# Fitting a nanobody to nitrogen regulatory protein P-II

This site poses a problem of mixed chemistry: greasy side chains lie among charged and polar ones, across a helix, strands and loops. A binder must cover the former without leaving the latter short of water or partners. The target is nitrogen regulatory protein P-II from Negativicutes, and the binder is a nanobody.

Target sequence: MKITKVEIITRASKLEELKQALNDIGVLGMTVSQVFGCGLSKGHTEVYRGKEYDINLVPKIKLETVVCEIPVERVLEVAQKAVRTGNIGDGKIFVYELTDAVRIRTGDRGPEAIMDTK

Starting nanobody: EVQLLESGGGEVQPGGSLRLSCAASGFTLSSYWMSWYRQAPGKQREWVSTILSSGRTIYAESVKGRFTISRDNAKNTLYLQMSSLRAEDTAVYYCATLITYRKRGDPDLKMYWGQGTLVTVKP

Backbone model:
């Protein structure tokens, strides 16, 4: 069984909607952190390698979850729908295949470390 | 128990100034990132400014140089000093914060919002 980490970086204002959407499909274990996003805008005063752009830091959230029983494609679809506005700043989702997981309390390895029923 | 209460909104002419306040209770304001957001009718809520727990401030490009975020730690109160106001600044302004909250044995970040205060800049 594949163990997949899904990392979502998006607007802080979408956090509660994102958490609810993931909970609704059975994603319960999540870690959320405050991060900065860095974006580029054309038509501003800075020039780099012959192109105009502007660099801004914007507060974002990073939500991470690990799934094995829930299909990754379902997680991606639900997450994207929950946070998408169609505008610059919607963020990105990164998908990682994990080689292993360990539940610190029990020493369970792999999918057993992730499954709530254990 | 966490509560945020905005005040100071009102009607103002273009080029005018207003100072918004956000009284916080149930947590120590200076320990968290505190933010202002705004929402114009029919639009998405947009980020305006943040003051970090360190005291560092950051601003959306549209308000940089015109708005100043600050706090009074003794009063547990966040401020937004707005100047050179434009019609495009008309919106309901919200203060907000992300606070770690223990839920079902796991720590979690939760977004808290105030009720909002209306700022209207006349055309």
């Amino acid at each position: 069984m594949k163990i997949t980490k899904v990392e979502i970086i998006t607007r802080a204002s979408k956090l509660e909607e994102l958490k609810q959407a993931l909970n609704d499909i059975g994603v319960l274990g999540m870690t959320v952190s405050q991060v900065f996003g860095c974006g580029l805008s054309k038509g501003h005063t800075e020039v780099y390698r012959g192109k105009e752009y502007d660099i801004n830091l914007v507060p974002k959230i990073k939500l991470e979850t690990v799934v094995c029983e829930i299909p990754v494609e379902r997680v991606l679809e639900v997450a994207q729908k929950a946070v998408r506005t169609g505008n610059i700043g919607d963020g990105k989702i990164f998908v990682y295949e994990l080689t292993d997981a360990v539940r610190i309390r029990t020493g369970d390895r792999g999918p057993e470390a992730i499954m709530d029923t254990k | 128990e966490v509560q945020l209460l905005e005040s100071g909104g009102g009607e103002v002419q273009p080029g005018g100034s207003l100072r918004l306040s956000c009284a916080a209770s149930g947590f120590t304001l200076s320990s968290y990132w505190m933010s202002w957001y705004r929402q114009a009718p029919g639009k998405q809520r947009e980020w305006v400014s943040t003051i970090l727990s360190s005291g560092r401030t950051i601003y959306a490009e549209s308000v940089k140089g015109r708005f100043t975020i600050s706090r009074d730690n003794a009063k547990n109160t966040l401020y937004l000093q707005m100047s050179s106001l434009r019609a495009e600044d008309t919106a309901v302004y919200y203060c907000a914060t992300l606070i770690t909250y223990r839920k079902r044995g796991d720590p979690d970040l939760k977004m808290y919002w105030g009720q909002g205060t209306l700022v209207t800049v006349k055309p």

All structures and binding outcomes here are computed, not measured in a laboratory. Every mutation is made in the binder, on the best design so far, called the incumbent. Numbering runs sequentially along each chain, without an antibody scheme.

## 1. Tyrosine 101 to glutamate

Q: Tyr101 in CDR3 has no steady contact with the target. Does mutating it to glutamate improve binding?

A: Yes, predicted binding goes up, and this variant becomes the incumbent. Glu101 makes no lasting contact either, so the contacts do not explain the gain.

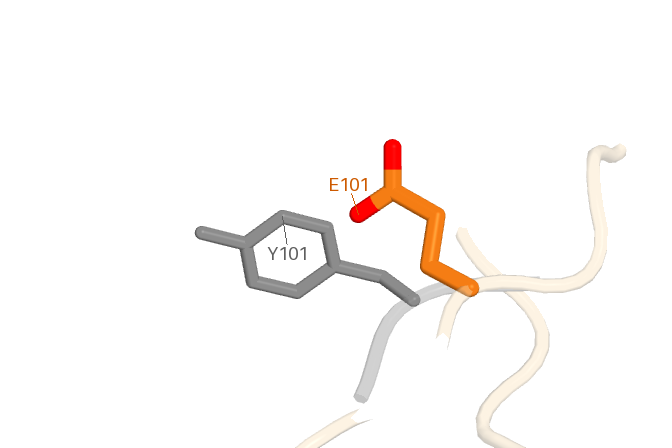
Tyrosine 101 to glutamate, with the old side chain gray and the new one orange; target residues, blue in close-ups, are too distant to appear here. Throughout, dashed lines are the polar contacts of just the one model drawn; a bond that most other predictions lack is treated as absent in the text.

## 2. Leucine 109 to methionine

Q: Leu109 in CDR3 rests against target Val32 and Ser33 and has a backbone hydrogen bond with target Lys19. If I introduce methionine, does binding go down?

A: No, it is predicted to hold steady, and the incumbent stays. Met109 keeps the bond and target Val32 but trades target Ser33 for Gln34, apparently an even exchange.

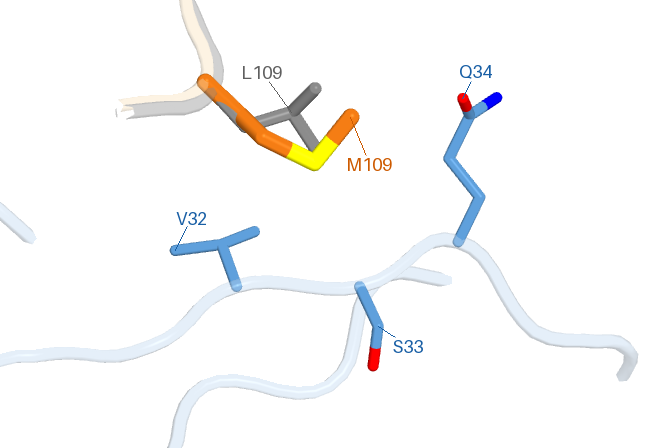
Leucine 109 to methionine, with target Val32, Ser33 and Gln34.

## 3. Tryptophan 33 to methionine

Q: Trp33 in CDR1 lies against target Gln34 and Phe36. Is it correct that a methionine variant outperforms the incumbent?

A: Incorrect; it is predicted to underperform. Met33 touches target Phe36 but loses Gln34, suggesting that a thin, flexible chain cannot replace the broad indole ring.

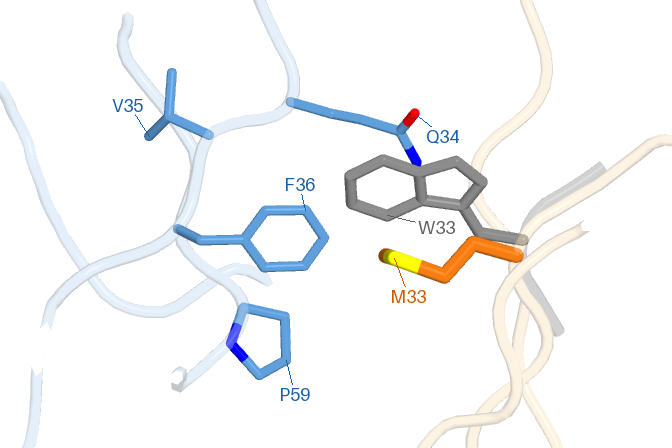
Tryptophan 33 to methionine, with target Gln34, Val35, Phe36 and Pro59.

## 4. Tryptophan 33 to phenylalanine

Q: Is replacing Trp33 with phenylalanine, beside target Gln34 and Phe36, likely to harm binding?

A: Yes, the prediction is weaker binding, so Trp33 stays. Phe33 reaches both partners, but its smaller ring probably covers them less fully.

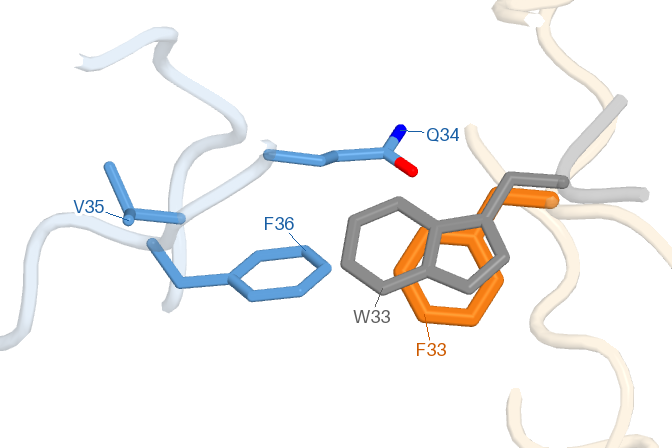
Tryptophan 33 to phenylalanine, with target Gln34, Val35 and Phe36.

## 5. Leucine 52 to alanine

Q: Leu52 in CDR2 leans on target Phe36. Is my colleague right that an alanine variant binds more poorly than the incumbent?

A: Yes, it is predicted to fare far worse. No reliable bound arrangement emerges, so new contacts cannot be read. Alanine may be too short to help bury the target's aromatic ring.

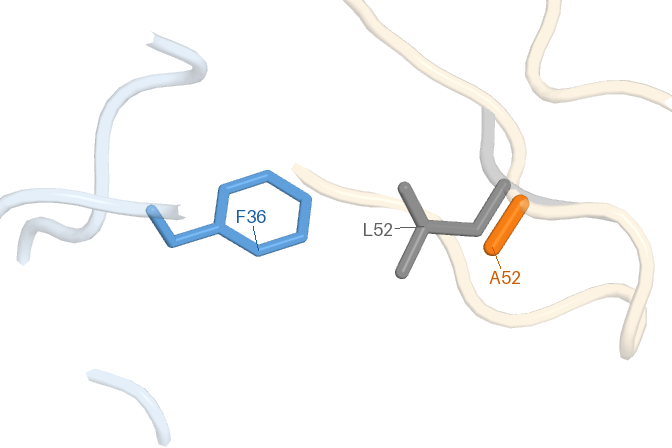
Leucine 52 to alanine, with target Phe36.

## 6. Tyrosine 59 to tryptophan

Q: Tyr59 in CDR2 makes no consistent target contact. Does tryptophan here make the nanobody bind better?

A: No, predicted binding stays about the same, and tyrosine is retained. The larger ring also finds no steady partner, which may be why it adds nothing.

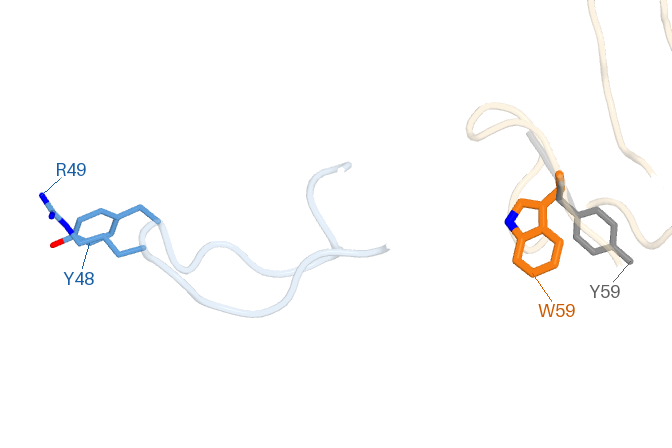
Tyrosine 59 to tryptophan, with target Tyr48 and Arg49.

## 7. Tryptophan 33 to leucine

Q: If I put leucine where Trp33 meets target Gln34 and Phe36, does binding go down?

A: Yes, computed binding drops. Like methionine, leucine keeps target Phe36 and loses Gln34. Hydrophobic character alone seems insufficient here.

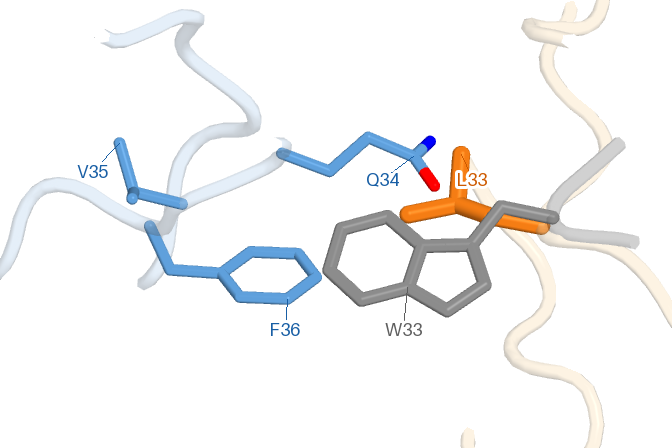
Tryptophan 33 to leucine, with target Gln34, Val35 and Phe36.

## 8. Lysine 110 to aspartate

Q: Lys110 in CDR3 only grazes target Glu16 and Lys19. Is it correct to say that an aspartate variant beats the incumbent?

A: Incorrect; its predicted binding is far poorer, and it cannot be placed on the target with confidence. The charge reversal may create repulsion with target Glu16 or disturb the binder's loop, but such faint original contacts leave the cause open.

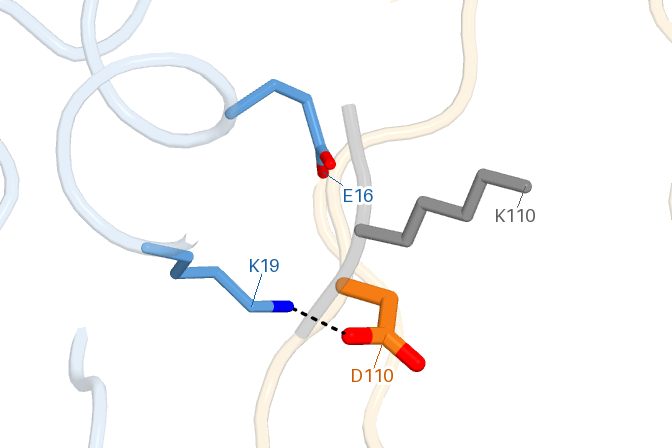
Lysine 110 to aspartate, with target Glu16 and Lys19.

## 9. Tryptophan 33 to tyrosine

Q: Tyrosine, like Trp33, offers target Gln34 and Phe36 an aromatic face and a hydrogen bond donor. Is this mutation likely to be harmful?

A: Yes, it is predicted to weaken binding. Tyr33 keeps both contacts, as phenylalanine does, so the indole's size and shape probably matter beyond simply reaching these partners.

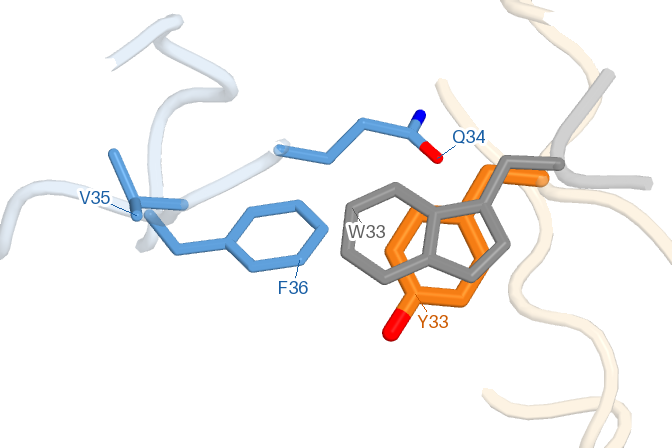
Tryptophan 33 to tyrosine, with target Gln34, Val35 and Phe36.

## 10. Arginine 56 to leucine

Q: Arg56 in CDR2 has no regular partner on the target. Is it true, as my colleague thinks, that a leucine variant binds more poorly?

A: No, modelled binding is comparable, and the incumbent stands. Leu56 also stays unengaged, suggesting that this charge contributes little to the interface.

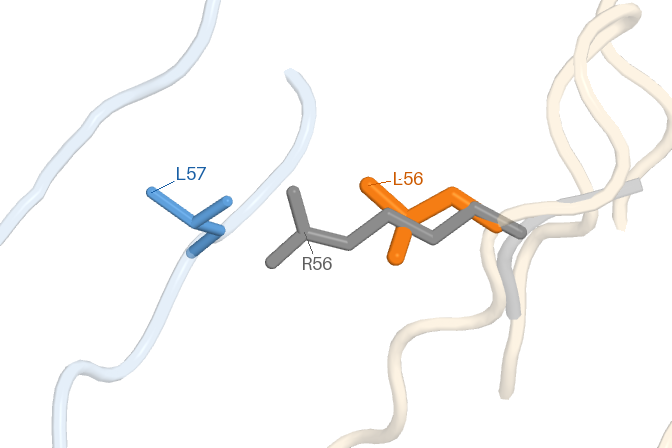
Arginine 56 to leucine, with target Leu57.

## 11. Methionine 111 to tyrosine

Q: Met111 in CDR3 touches Ala12 on the target's helix and has a backbone hydrogen bond with target Glu16. Does tyrosine improve binding?

A: No, predicted binding is far worse, with no dependable model of the complex. A bulky, rigid ring probably lacks room against the helix.

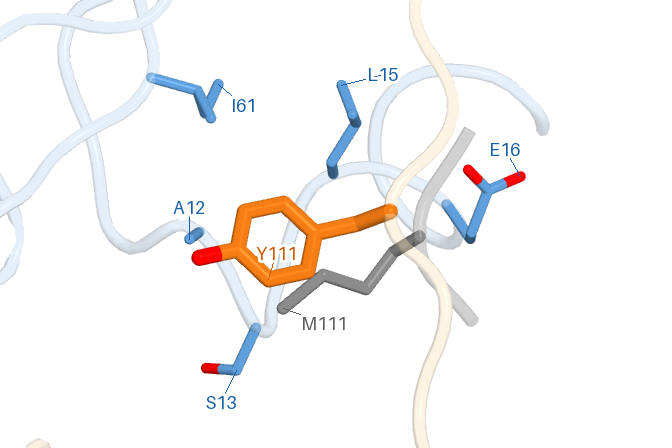
Methionine 111 to tyrosine, with target Ala12, Ser13, Leu15, Glu16 and Ile61.

## 12. Methionine 111 to isoleucine

Q: If I instead introduce isoleucine where Met111 meets target Ala12 and Glu16, does binding fall?

A: No, it holds steady in the prediction, and Met111 stays. Ile111 preserves both interactions and also presses against target Glu16. Being close to methionine in volume, it plausibly fits the same space.

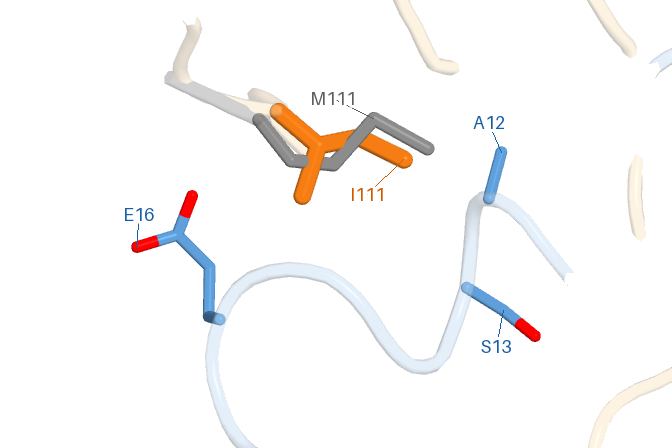
Methionine 111 to isoleucine, with target Ala12, Ser13 and Glu16.

## 13. Threonine 57 to alanine

Q: Thr57 in CDR2 has no persistent target contact. Is it correct that an alanine variant outperforms the incumbent?

A: Incorrect; predicted performance is on par, so threonine remains. Ala57 likewise finds no partner, and the trimmed atoms appear dispensable.

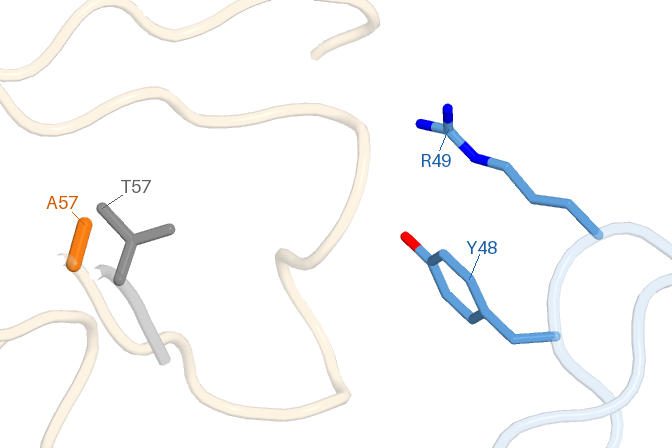
Threonine 57 to alanine, with target Tyr48 and Arg49.

## 14. Methionine 111 to alanine

Q: Met111 sits against target Ala12 and shares a backbone hydrogen bond with target Glu16. Is shortening it to alanine likely to be harmful?

A: No, it is predicted to be beneficial, and this variant, which also carries Glu101, becomes the incumbent. Ala111 gives up target Ala12 but keeps the bond and nestles against Glu16. The binder's Leu98 and Leu109 both gain contact with target Leu15. Removing bulk may let CDR3 settle closer to the helix, consistent with isoleucine changing little and tyrosine costing much.

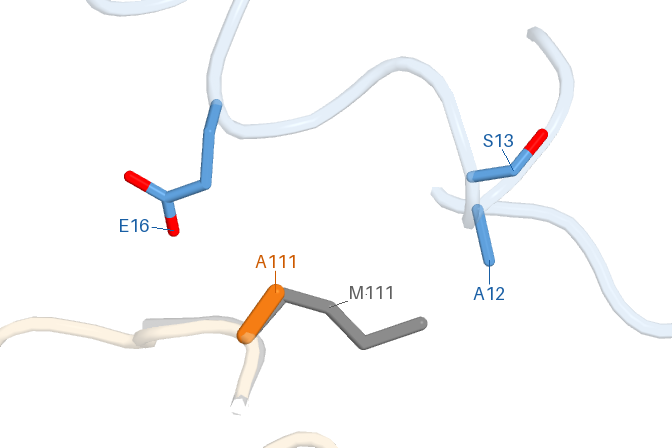
Methionine 111 to alanine, with target Ala12, Ser13 and Glu16.

## 15. Leucine 109 to methionine

Q: Leu109 now touches target Leu15 and Val32, alongside its backbone hydrogen bond with target Lys19. My colleague expects a methionine variant to bind more poorly than the incumbent. Is that true?

A: No, it is predicted to bind more strongly and becomes the incumbent. Met109 keeps all those interactions and adds target Gln34. The same mutation is neutral in variant 2, so Ala111 changes its value, perhaps by positioning the longer chain to span helix and strand.

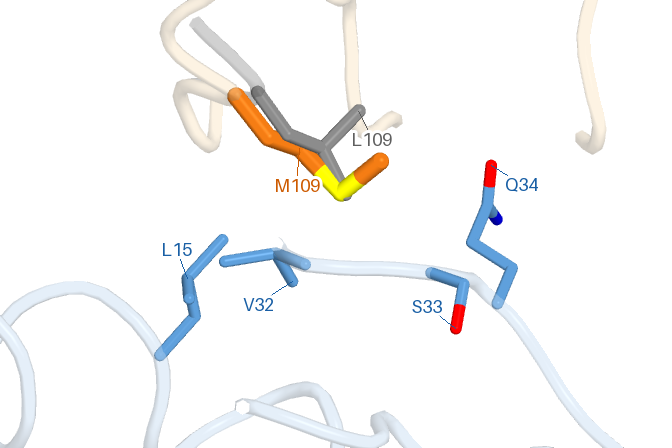
Leucine 109 to methionine, with target Leu15, Val32, Ser33 and Gln34.

## 16. Leucine 98 to glycine

Q: Leu98 in CDR3 contacts target Leu15 and Gln34. Does glycine here improve binding?

A: No, predicted binding falls sharply, and no trustworthy placement on the target emerges. Removing the side chain probably leaves a cavity and may also loosen the loop.

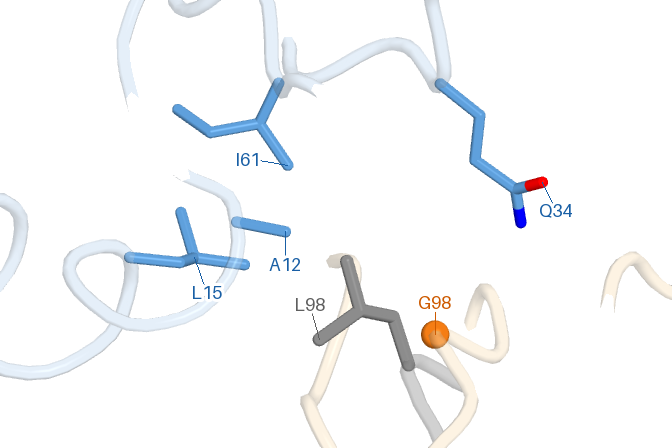
Leucine 98 to glycine, with target Ala12, Leu15, Gln34 and Ile61.

## 17. Tryptophan 33 to alanine

Q: Trp33 still covers target Gln34 and Phe36. If I introduce alanine, does binding go down?

A: Yes, computed binding drops steeply. Ala33 merely brushes target Gln34. Binder Glu61 loses a hydrogen bond to target Ser41, and binder Ala111 no longer packs against target Glu16, although binder Met109 gains target Ser33. Losing the ring appears to shift the wider interface.

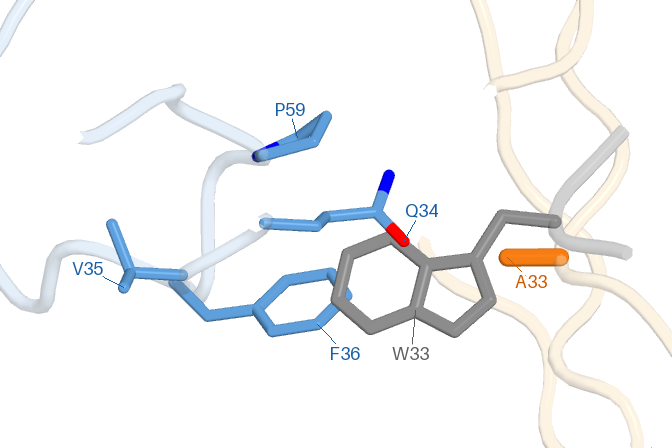
Tryptophan 33 to alanine, with target Gln34, Val35, Phe36 and Pro59.

## 18. Tryptophan 33 to phenylalanine

Q: With Ala111 and Met109 in the binder, phenylalanine again replaces Trp33 against target Gln34 and Phe36. Is it correct that this variant outperforms the incumbent?

A: Incorrect; it is predicted to underperform by a wide margin. Phe33 retains both partners, but the hydrogen bond from binder Glu61 to target Ser41 disappears. The smaller ring may alter how the whole nanobody sits.

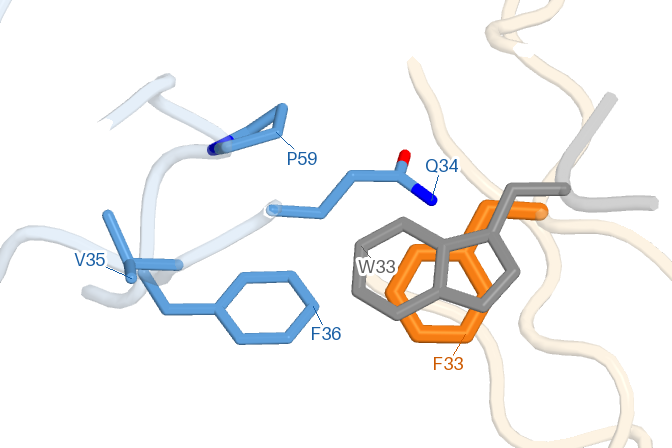
Tryptophan 33 to phenylalanine, with target Gln34, Val35, Phe36 and Pro59.

## What this target wants from a binder

The best design combines tyrosine 101 to glutamate, methionine 111 to alanine and leucine 109 to methionine. It is predicted to bind far better than the starting nanobody, with moderate confidence in the modelled interface.

Final nanobody: EVQLLESGGGEVQPGGSLRLSCAASGFTLSSYWMSWYRQAPGKQREWVSTILSSGRTIYAESVKGRFTISRDNAKNTLYLQMSSLRAEDTAVYYCATLITERKRGDPDMKAYWGQGTLVTVKP

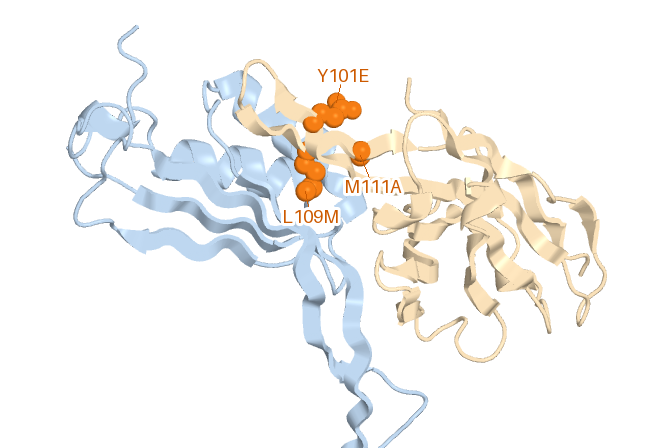
The final complex, with the target pale blue, the binder pale orange and the side chains that differ from the start as orange spheres.

The predictions favor broad hydrophobic cover over the target's strand at Gln34 and Phe36. Binder Trp33 surpasses every replacement tried, and binder Leu52 does far better than alanine. Toward the helix, they favor binder Leu98 and Met109, whose nonpolar chains link target Leu15 and Gln34, together with a small alanine at binder position 111. Glutamate at binder position 101 is also favored, for reasons the contacts do not reveal.

Backbone hydrogen bonds join binder positions 109 and 111 to target Lys19 and Glu16, respectively. Binder Asp108 forms a salt bridge with target Lys19, and binder Tyr37, Gln44, Trp47, Ile58, Glu61 and Trp113 supply further contacts, though no variant tests these seven residues.

The predictions argue against shrinking binder positions 33, 52 or 98, placing a bulky ring at 111, or putting aspartate at 110. The mutations tried at 56, 57 and 59 make little predicted difference.